# A minibinder on the methionine-rich sheet of a DUF3108 protein

The surface this binder covers is a stretch of beta strands rich in methionine and threonine, bordered by loops and a short helix. It belongs to a DUF3108 domain-containing protein from Deinococcus. The binder has 77 residues in three helices, and meets the target mainly through helix 2, helix 3 and the loop between them.

Target sequence: MQTYLPPGTRTYQMSSGQMASGADKSVMTIKATPLSGDRMNVQTTMNGKTTPIVWTCTASGMKASIPAGAGGAQVNVDAGFLPDARKWKAGYSWNSSSKVNVNAPGVGGMNMTSTTVSKIVKQEKVTVPAGTFTALRVDSTTSMKMSLPAGTKLPPGMDLNQMTGGKTSTSAWYVQGVGMVKTTSADGSFSMVLTKIGK

Starting binder: MSEDEARRLEASKRKLRRFLRDRGKSEEEIDEVQRALLKEGFEASAFFWNLGIPFSLADAFKLVLLKYFFRKMAEEQ

All structures and binding outcomes here are computer predictions, ranked by a model's score for the interface rather than measured. Each step mutates the working design, the best so far, and is compared with it.

## Helix 3 and the sheet beneath helix 2

Q: What does R71K do in helix 3?

A: It ranks about the same and is not kept. Arginine and lysine are both long and positive, and either one only grazes the target's Pro105.

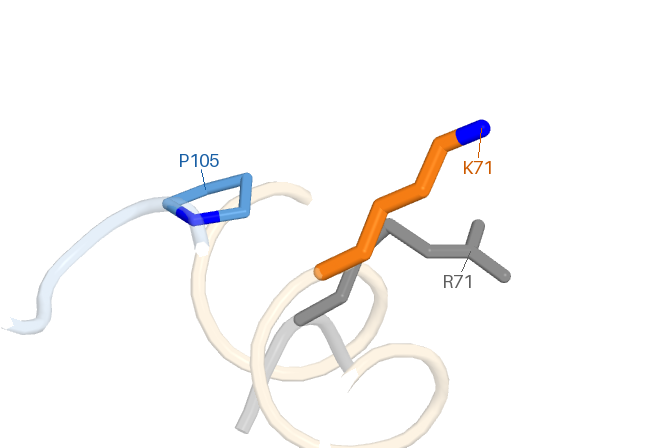
R71K beside target Pro105, with the old side chain in gray, the new one in orange and the target in blue. These views use one predicted model apiece and draw its polar contacts as dashes; a bond that most other predictions lack is treated as absent in the text.

Q: How does A46G fare in helix 2?

A: It is predicted to bind better and becomes the working design. Alanine rests on target Met14 and Phe190, whereas glycine hardly reaches them. Nearby, binder Phe42 gains target Lys25 and binder Ser45 gains target Phe190, while binder Leu57 shifts from target Gln18 to Met19. Glycine usually costs a helix some stability, but losing the methyl group may let this one settle closer to the sheet.

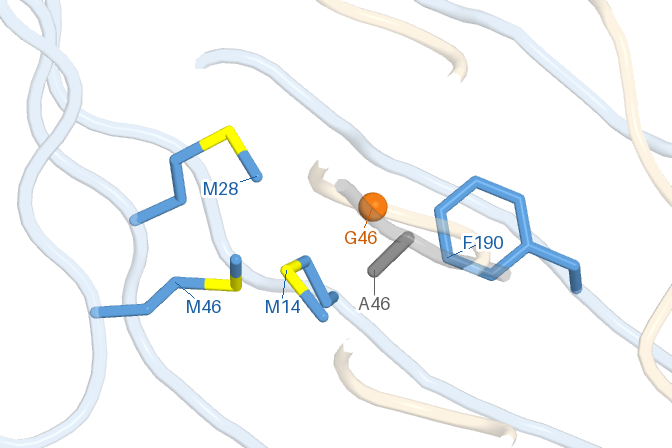
A46G with target Met14, Met28, Met46 and Phe190.

## The N-terminus and the face of helix 3

Q: What comes of S2L, near the start of the chain?

A: The ranking hardly moves, so serine stays. It lies just within reach of target Ala186 and Asp187. Leucine only brushes Asp187, whose charge offers little to a hydrocarbon side chain.

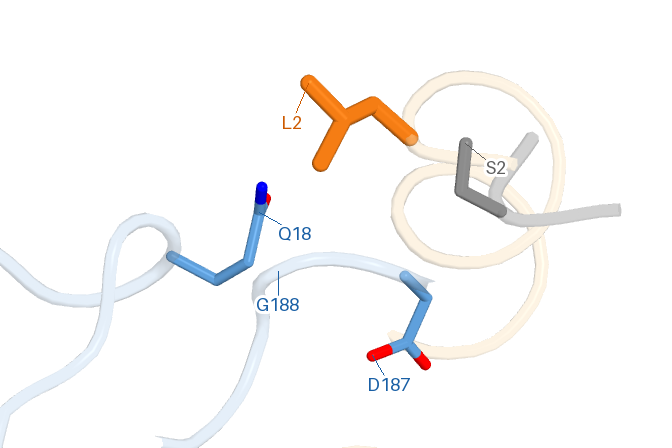
S2L near target Gln18, Asp187 and Gly188, with the old binder laid onto the new pose.

Q: What happens with L66F in helix 3?

A: The two designs are about level by the score, and leucine remains. Leucine sits against target Met110 and Met163. Phenylalanine keeps both and adds Met146, Leu148, Leu154, Met158 and Leu160. A ring suits this hydrophobic hollow, and the contacts do not explain why filling it brings no gain.

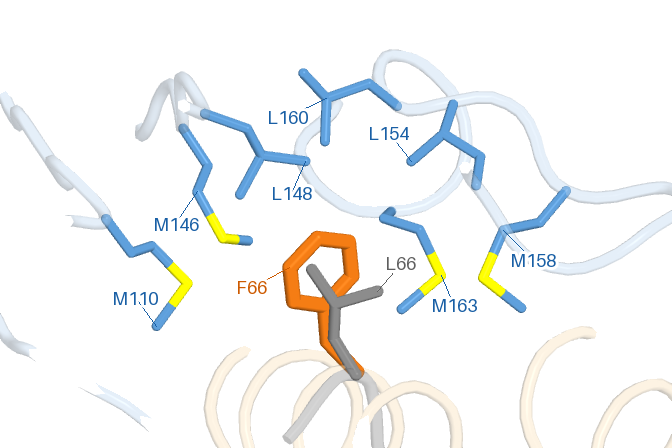
L66F among target Met110, Met146, Leu148, Leu154, Met158, Leu160 and Met163.

## Along helices 1 and 2

Q: How does L38Q, in helix 2, compare?

A: Predicted binding is much the same, and the mutation is dropped. Glutamine lies against target Met19, which leucine scarcely reaches, but binder Phe42 loses that same methionine. New contacts elsewhere, including one between binder Glu43 and target Met46, do not shift the balance.

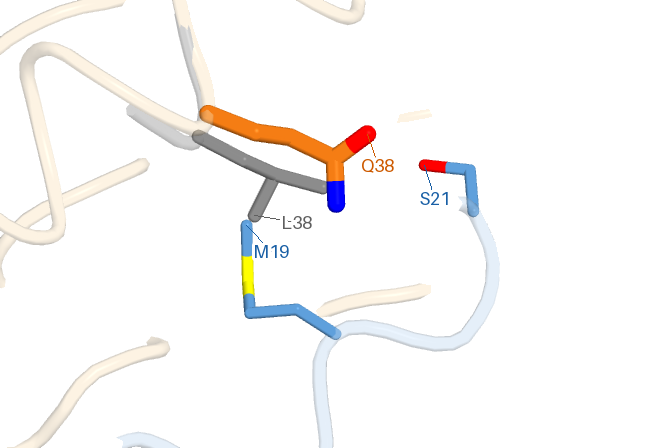
L38Q beside target Met19 and Ser21.

Q: What do R8K and F48Y do together?

A: The pair ranks alongside the working design, and neither is carried forward. Both basic residues at binder position 8 skim target Gly166 and Lys167. At position 48, tyrosine covers target Val100 and Met112 just as phenylalanine does, so the ring appears to do the same job with or without a hydroxyl.

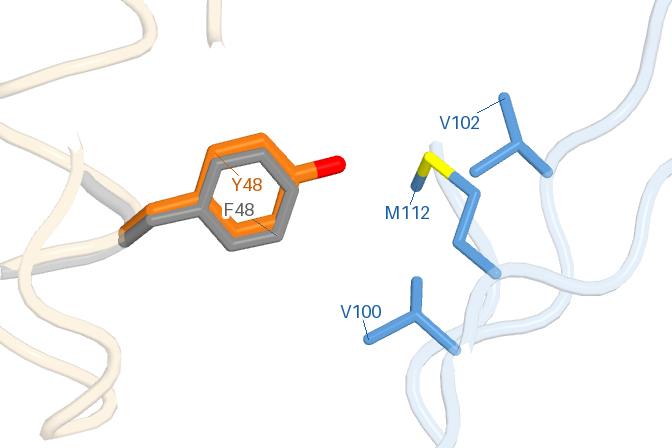
F48Y with target Val100, Val102 and Met112.

## The target's rim and the binder's connecting loop

Q: What is the effect of F69L in helix 3?

A: There is little difference by the score, so phenylalanine stays. Its ring contacts Pro155 and Met158 in a target loop, while leucine keeps only the proline. A smaller hydrophobic side chain seems sufficient here.

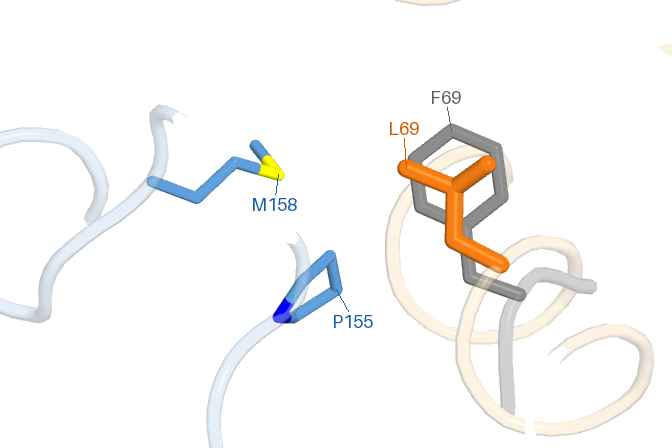
F69L beside target Pro155 and Met158.

Q: And F55I, in the loop between helices 2 and 3?

A: This variant is superior by the score and takes over as the working design. Phenylalanine presses on target Met112 and Met144, while isoleucine makes only glancing contact with Thr142 and Thr168. Its neighbours gain, however: binder Ile53 reaches target Met112, and binder Ser56 forms a backbone hydrogen bond to target Thr168. The smaller, branched side chain may let the whole loop sit more comfortably on the strands.

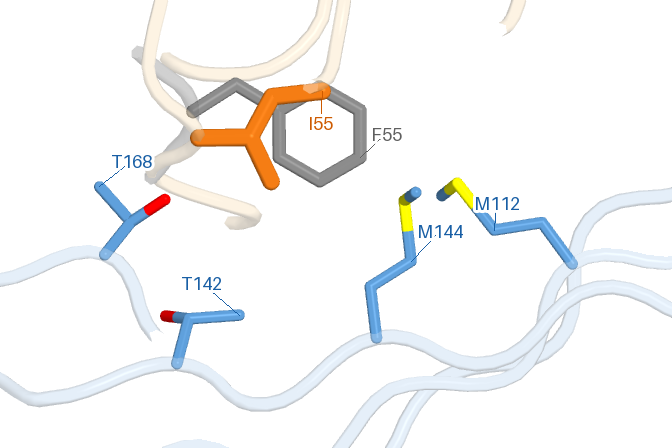
F55I with target Met112, Thr142, Met144 and Thr168.

## Polar side chains around the interface

Q: What follows from K15G in helix 1?

A: It is predicted to bind about as well and is not adopted. Lysine's hydrogen bond to target Gln162 disappears, leaving glycine in faint contact with target Met158. That bond may be worth little in competition with water, or new packing, such as binder Phe19 on target Pro155, may offset its loss.

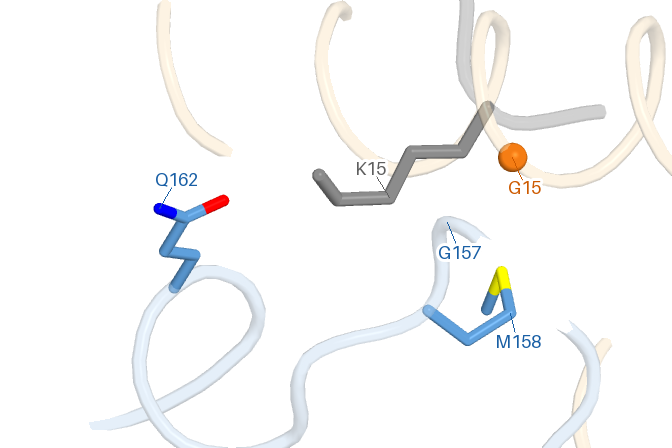
K15G near target Gly157, Met158 and Gln162.

Q: Where does K39R, in helix 2, rank?

A: It ranks roughly level, so lysine is retained. Lysine sits at the fringe of target Met19, Ser26 and Asn47, and arginine forms a hydrogen bond to Asn47. As in the previous step, a change in hydrogen bonding does not register in the outcome.

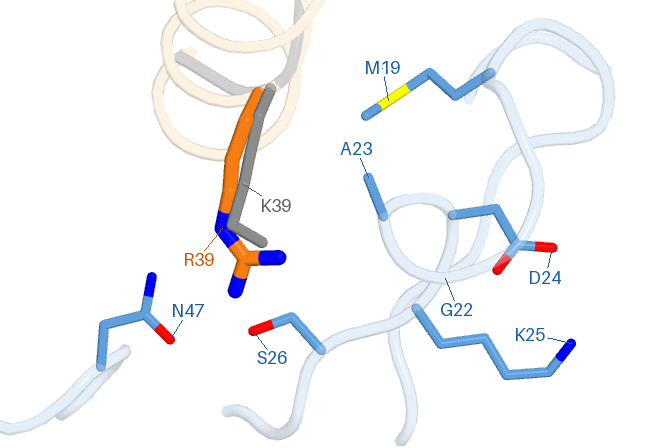
K39R with target Met19, Ser26, Asn47 and nearby residues.

Q: What happens when S56D and K62A are combined?

A: The pair ranks better, and both mutations join the working design. In the binder's loop, Asp56 keeps serine's packing and backbone hydrogen bond with target Thr168 but loses the side-chain bond. In helix 3, Ala62 still touches target Met163 while giving up lysine's hydrogen bonds to the backbone of target Gln162 and Thr164.

Elsewhere, binder Arg8 gains target Met163, and binder Met1 and Ser2 form backbone hydrogen bonds to target Asp187, although binder Ile53, Pro54 and Arg71 lose contacts. Removing the long lysine may make room for helix 1, and aspartate may suit the nearby target Lys167. Neither mutation is tested alone, so neither can take the credit.

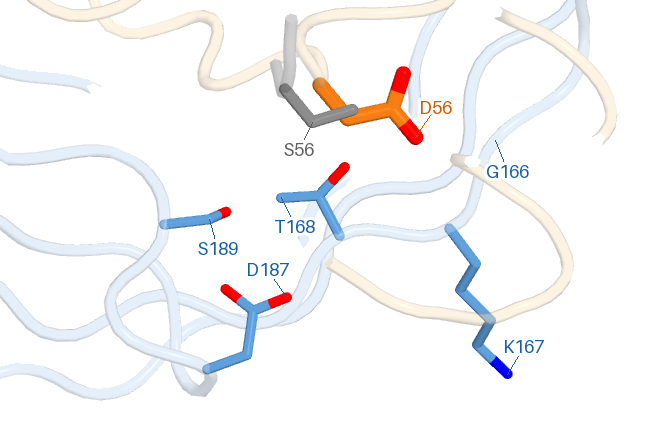
S56D with target Gly166, Lys167, Thr168, Asp187 and Ser189.

Q: What does S45Q do in helix 2?

A: Predicted binding is better, and the mutation is carried forward. Serine and glutamine both lean on target Phe190, and the only other change is that binder Ser2 loses its bond to target Asp187. The contacts leave this gain unexplained. Glutamine favors a helix more than serine does, which might help next to binder Gly46.

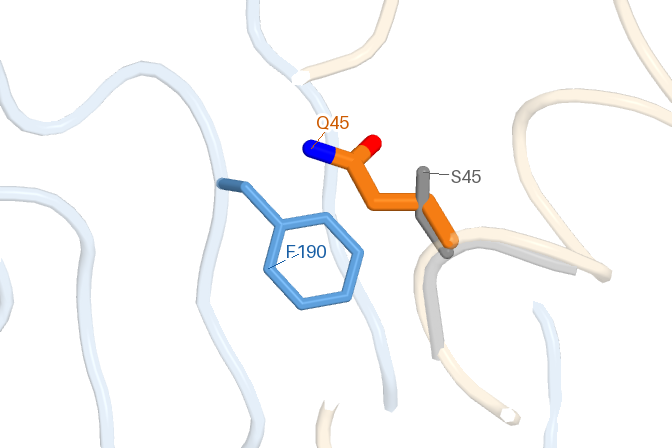
S45Q beside target Phe190.

## The target-facing sides of helices 2 and 3

Q: How does F69V fare?

A: By the score it is about even, and the working design is unchanged. Valine contacts target Pro155 and Met158, as phenylalanine does. Together with the leucine variant, this suggests that the position does not need an aromatic ring.

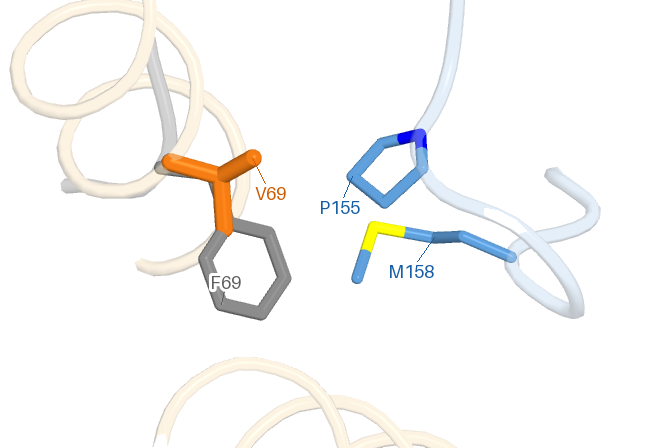
F69V with target Pro155 and Met158.

Q: What about F47H in helix 2?

A: It ranks much the same and is set aside. Phenylalanine spans target Thr44, Thr51, Ile53 and Ile66, while the smaller, more polar histidine rests on target Met46 instead. The contacts do not show why giving up that packing is tolerated.

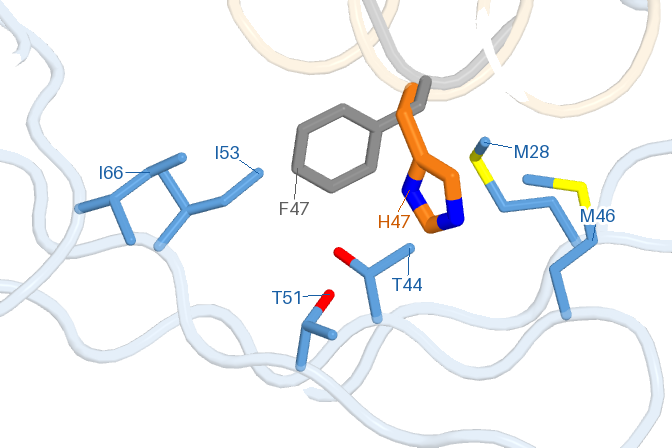
F47H among target Met28, Thr44, Met46, Thr51, Ile53 and Ile66.

Q: What does L63F change in helix 3?

A: Predicted binding holds about steady, so leucine stays. Both side chains nestle among target Val102, Met110, Met112 and Met146. The flexible methionines probably accommodate the ring, but it finds no new partner, and binder Lys67 loses touch with target Val102.

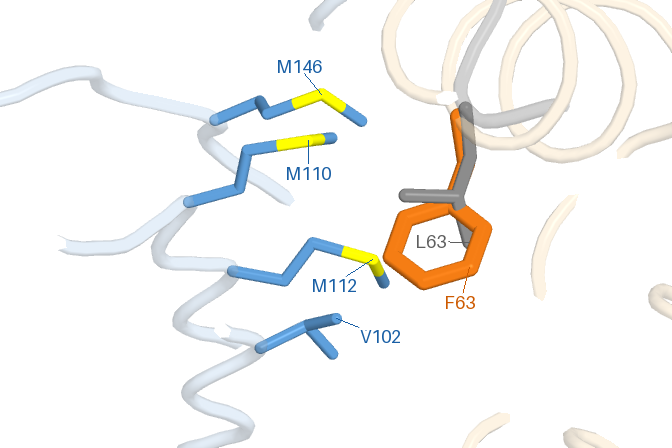
L63F among target Val102, Met110, Met112 and Met146.

Q: How do D59P and K67V fare together in helix 3?

A: This variant is inferior by the score, and neither mutation is kept. Binder Asp59 lies against target Met144 and Thr164 and hydrogen bonds to the backbone of Gly165 and Gly166. Proline retains only Met144. At binder position 67, valine keeps lysine's contact with target Met110 but loses Val102. Binder Arg8 also leaves target Met163 and Thr164.

A carboxylate is a good partner for backbone NH groups, and proline's side chain cannot replace it. That is a plausible cause, but valine is also a poor helix former, and this step cannot separate the two.

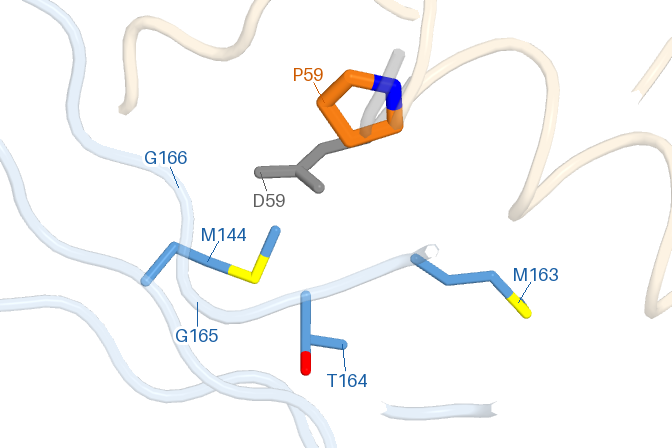
D59P with target Met144, Met163, Thr164, Gly165 and Gly166.

## The whole interface

The best design carries S45Q, A46G, F55I, S56D and K62A, and it ranks far better than the start. Its interface is predicted with confidence.

Final binder: MSEDEARRLEASKRKLRRFLRDRGKSEEEIDEVQRALLKEGFEAQGFFWNLGIPIDLADAFALVLLKYFFRKMAEEQ

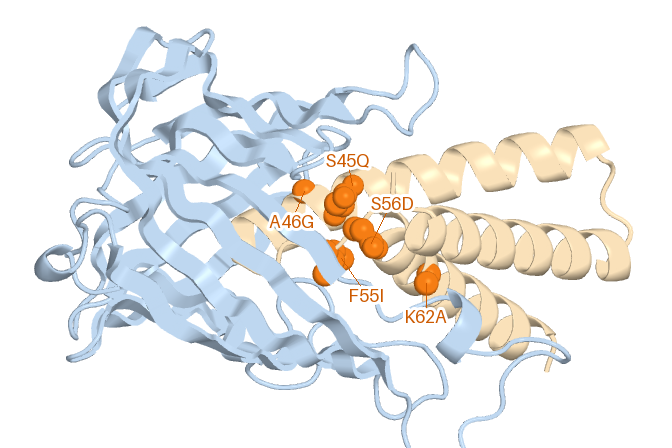
The final complex, with the target in pale blue, the binder in pale orange and the side chains that differ from the start as orange spheres.

## What this target wants from a binder

The predictions favor a broad hydrophobic face. In helix 2, binder Phe42 and Trp49 cover the strands around target Phe190, binder Phe47 and Leu51 meet target Ile53 and Ile66, and binder Phe48 meets target Val100 and Met112. In helix 3, Leu63, Leu66 and Phe70 gather around target Met110. Several of these positions are never mutated, so their roles rest on modelled contacts alone. Position 47 also accepts histidine, and position 69 accepts smaller hydrophobic residues.

Within that face, the predictions favor fit over bulk: glutamine at binder position 45, glycine at 46, and Asp56 paired with Ala62. They also prefer isoleucine at 55, which in the final model reaches target Met112 and Met144 after all. Hydrogen bonds appear to position the face, linking binder Asn50 to target Thr44, the binder's loop backbone to target Thr168, and binder Asp59 to target Gly165 and Gly166.

The change to avoid is Pro59 combined with Val67. Larger rings at binder positions 63 and 66, or an extra hydrogen bond from position 39, bring no predicted gain in binding.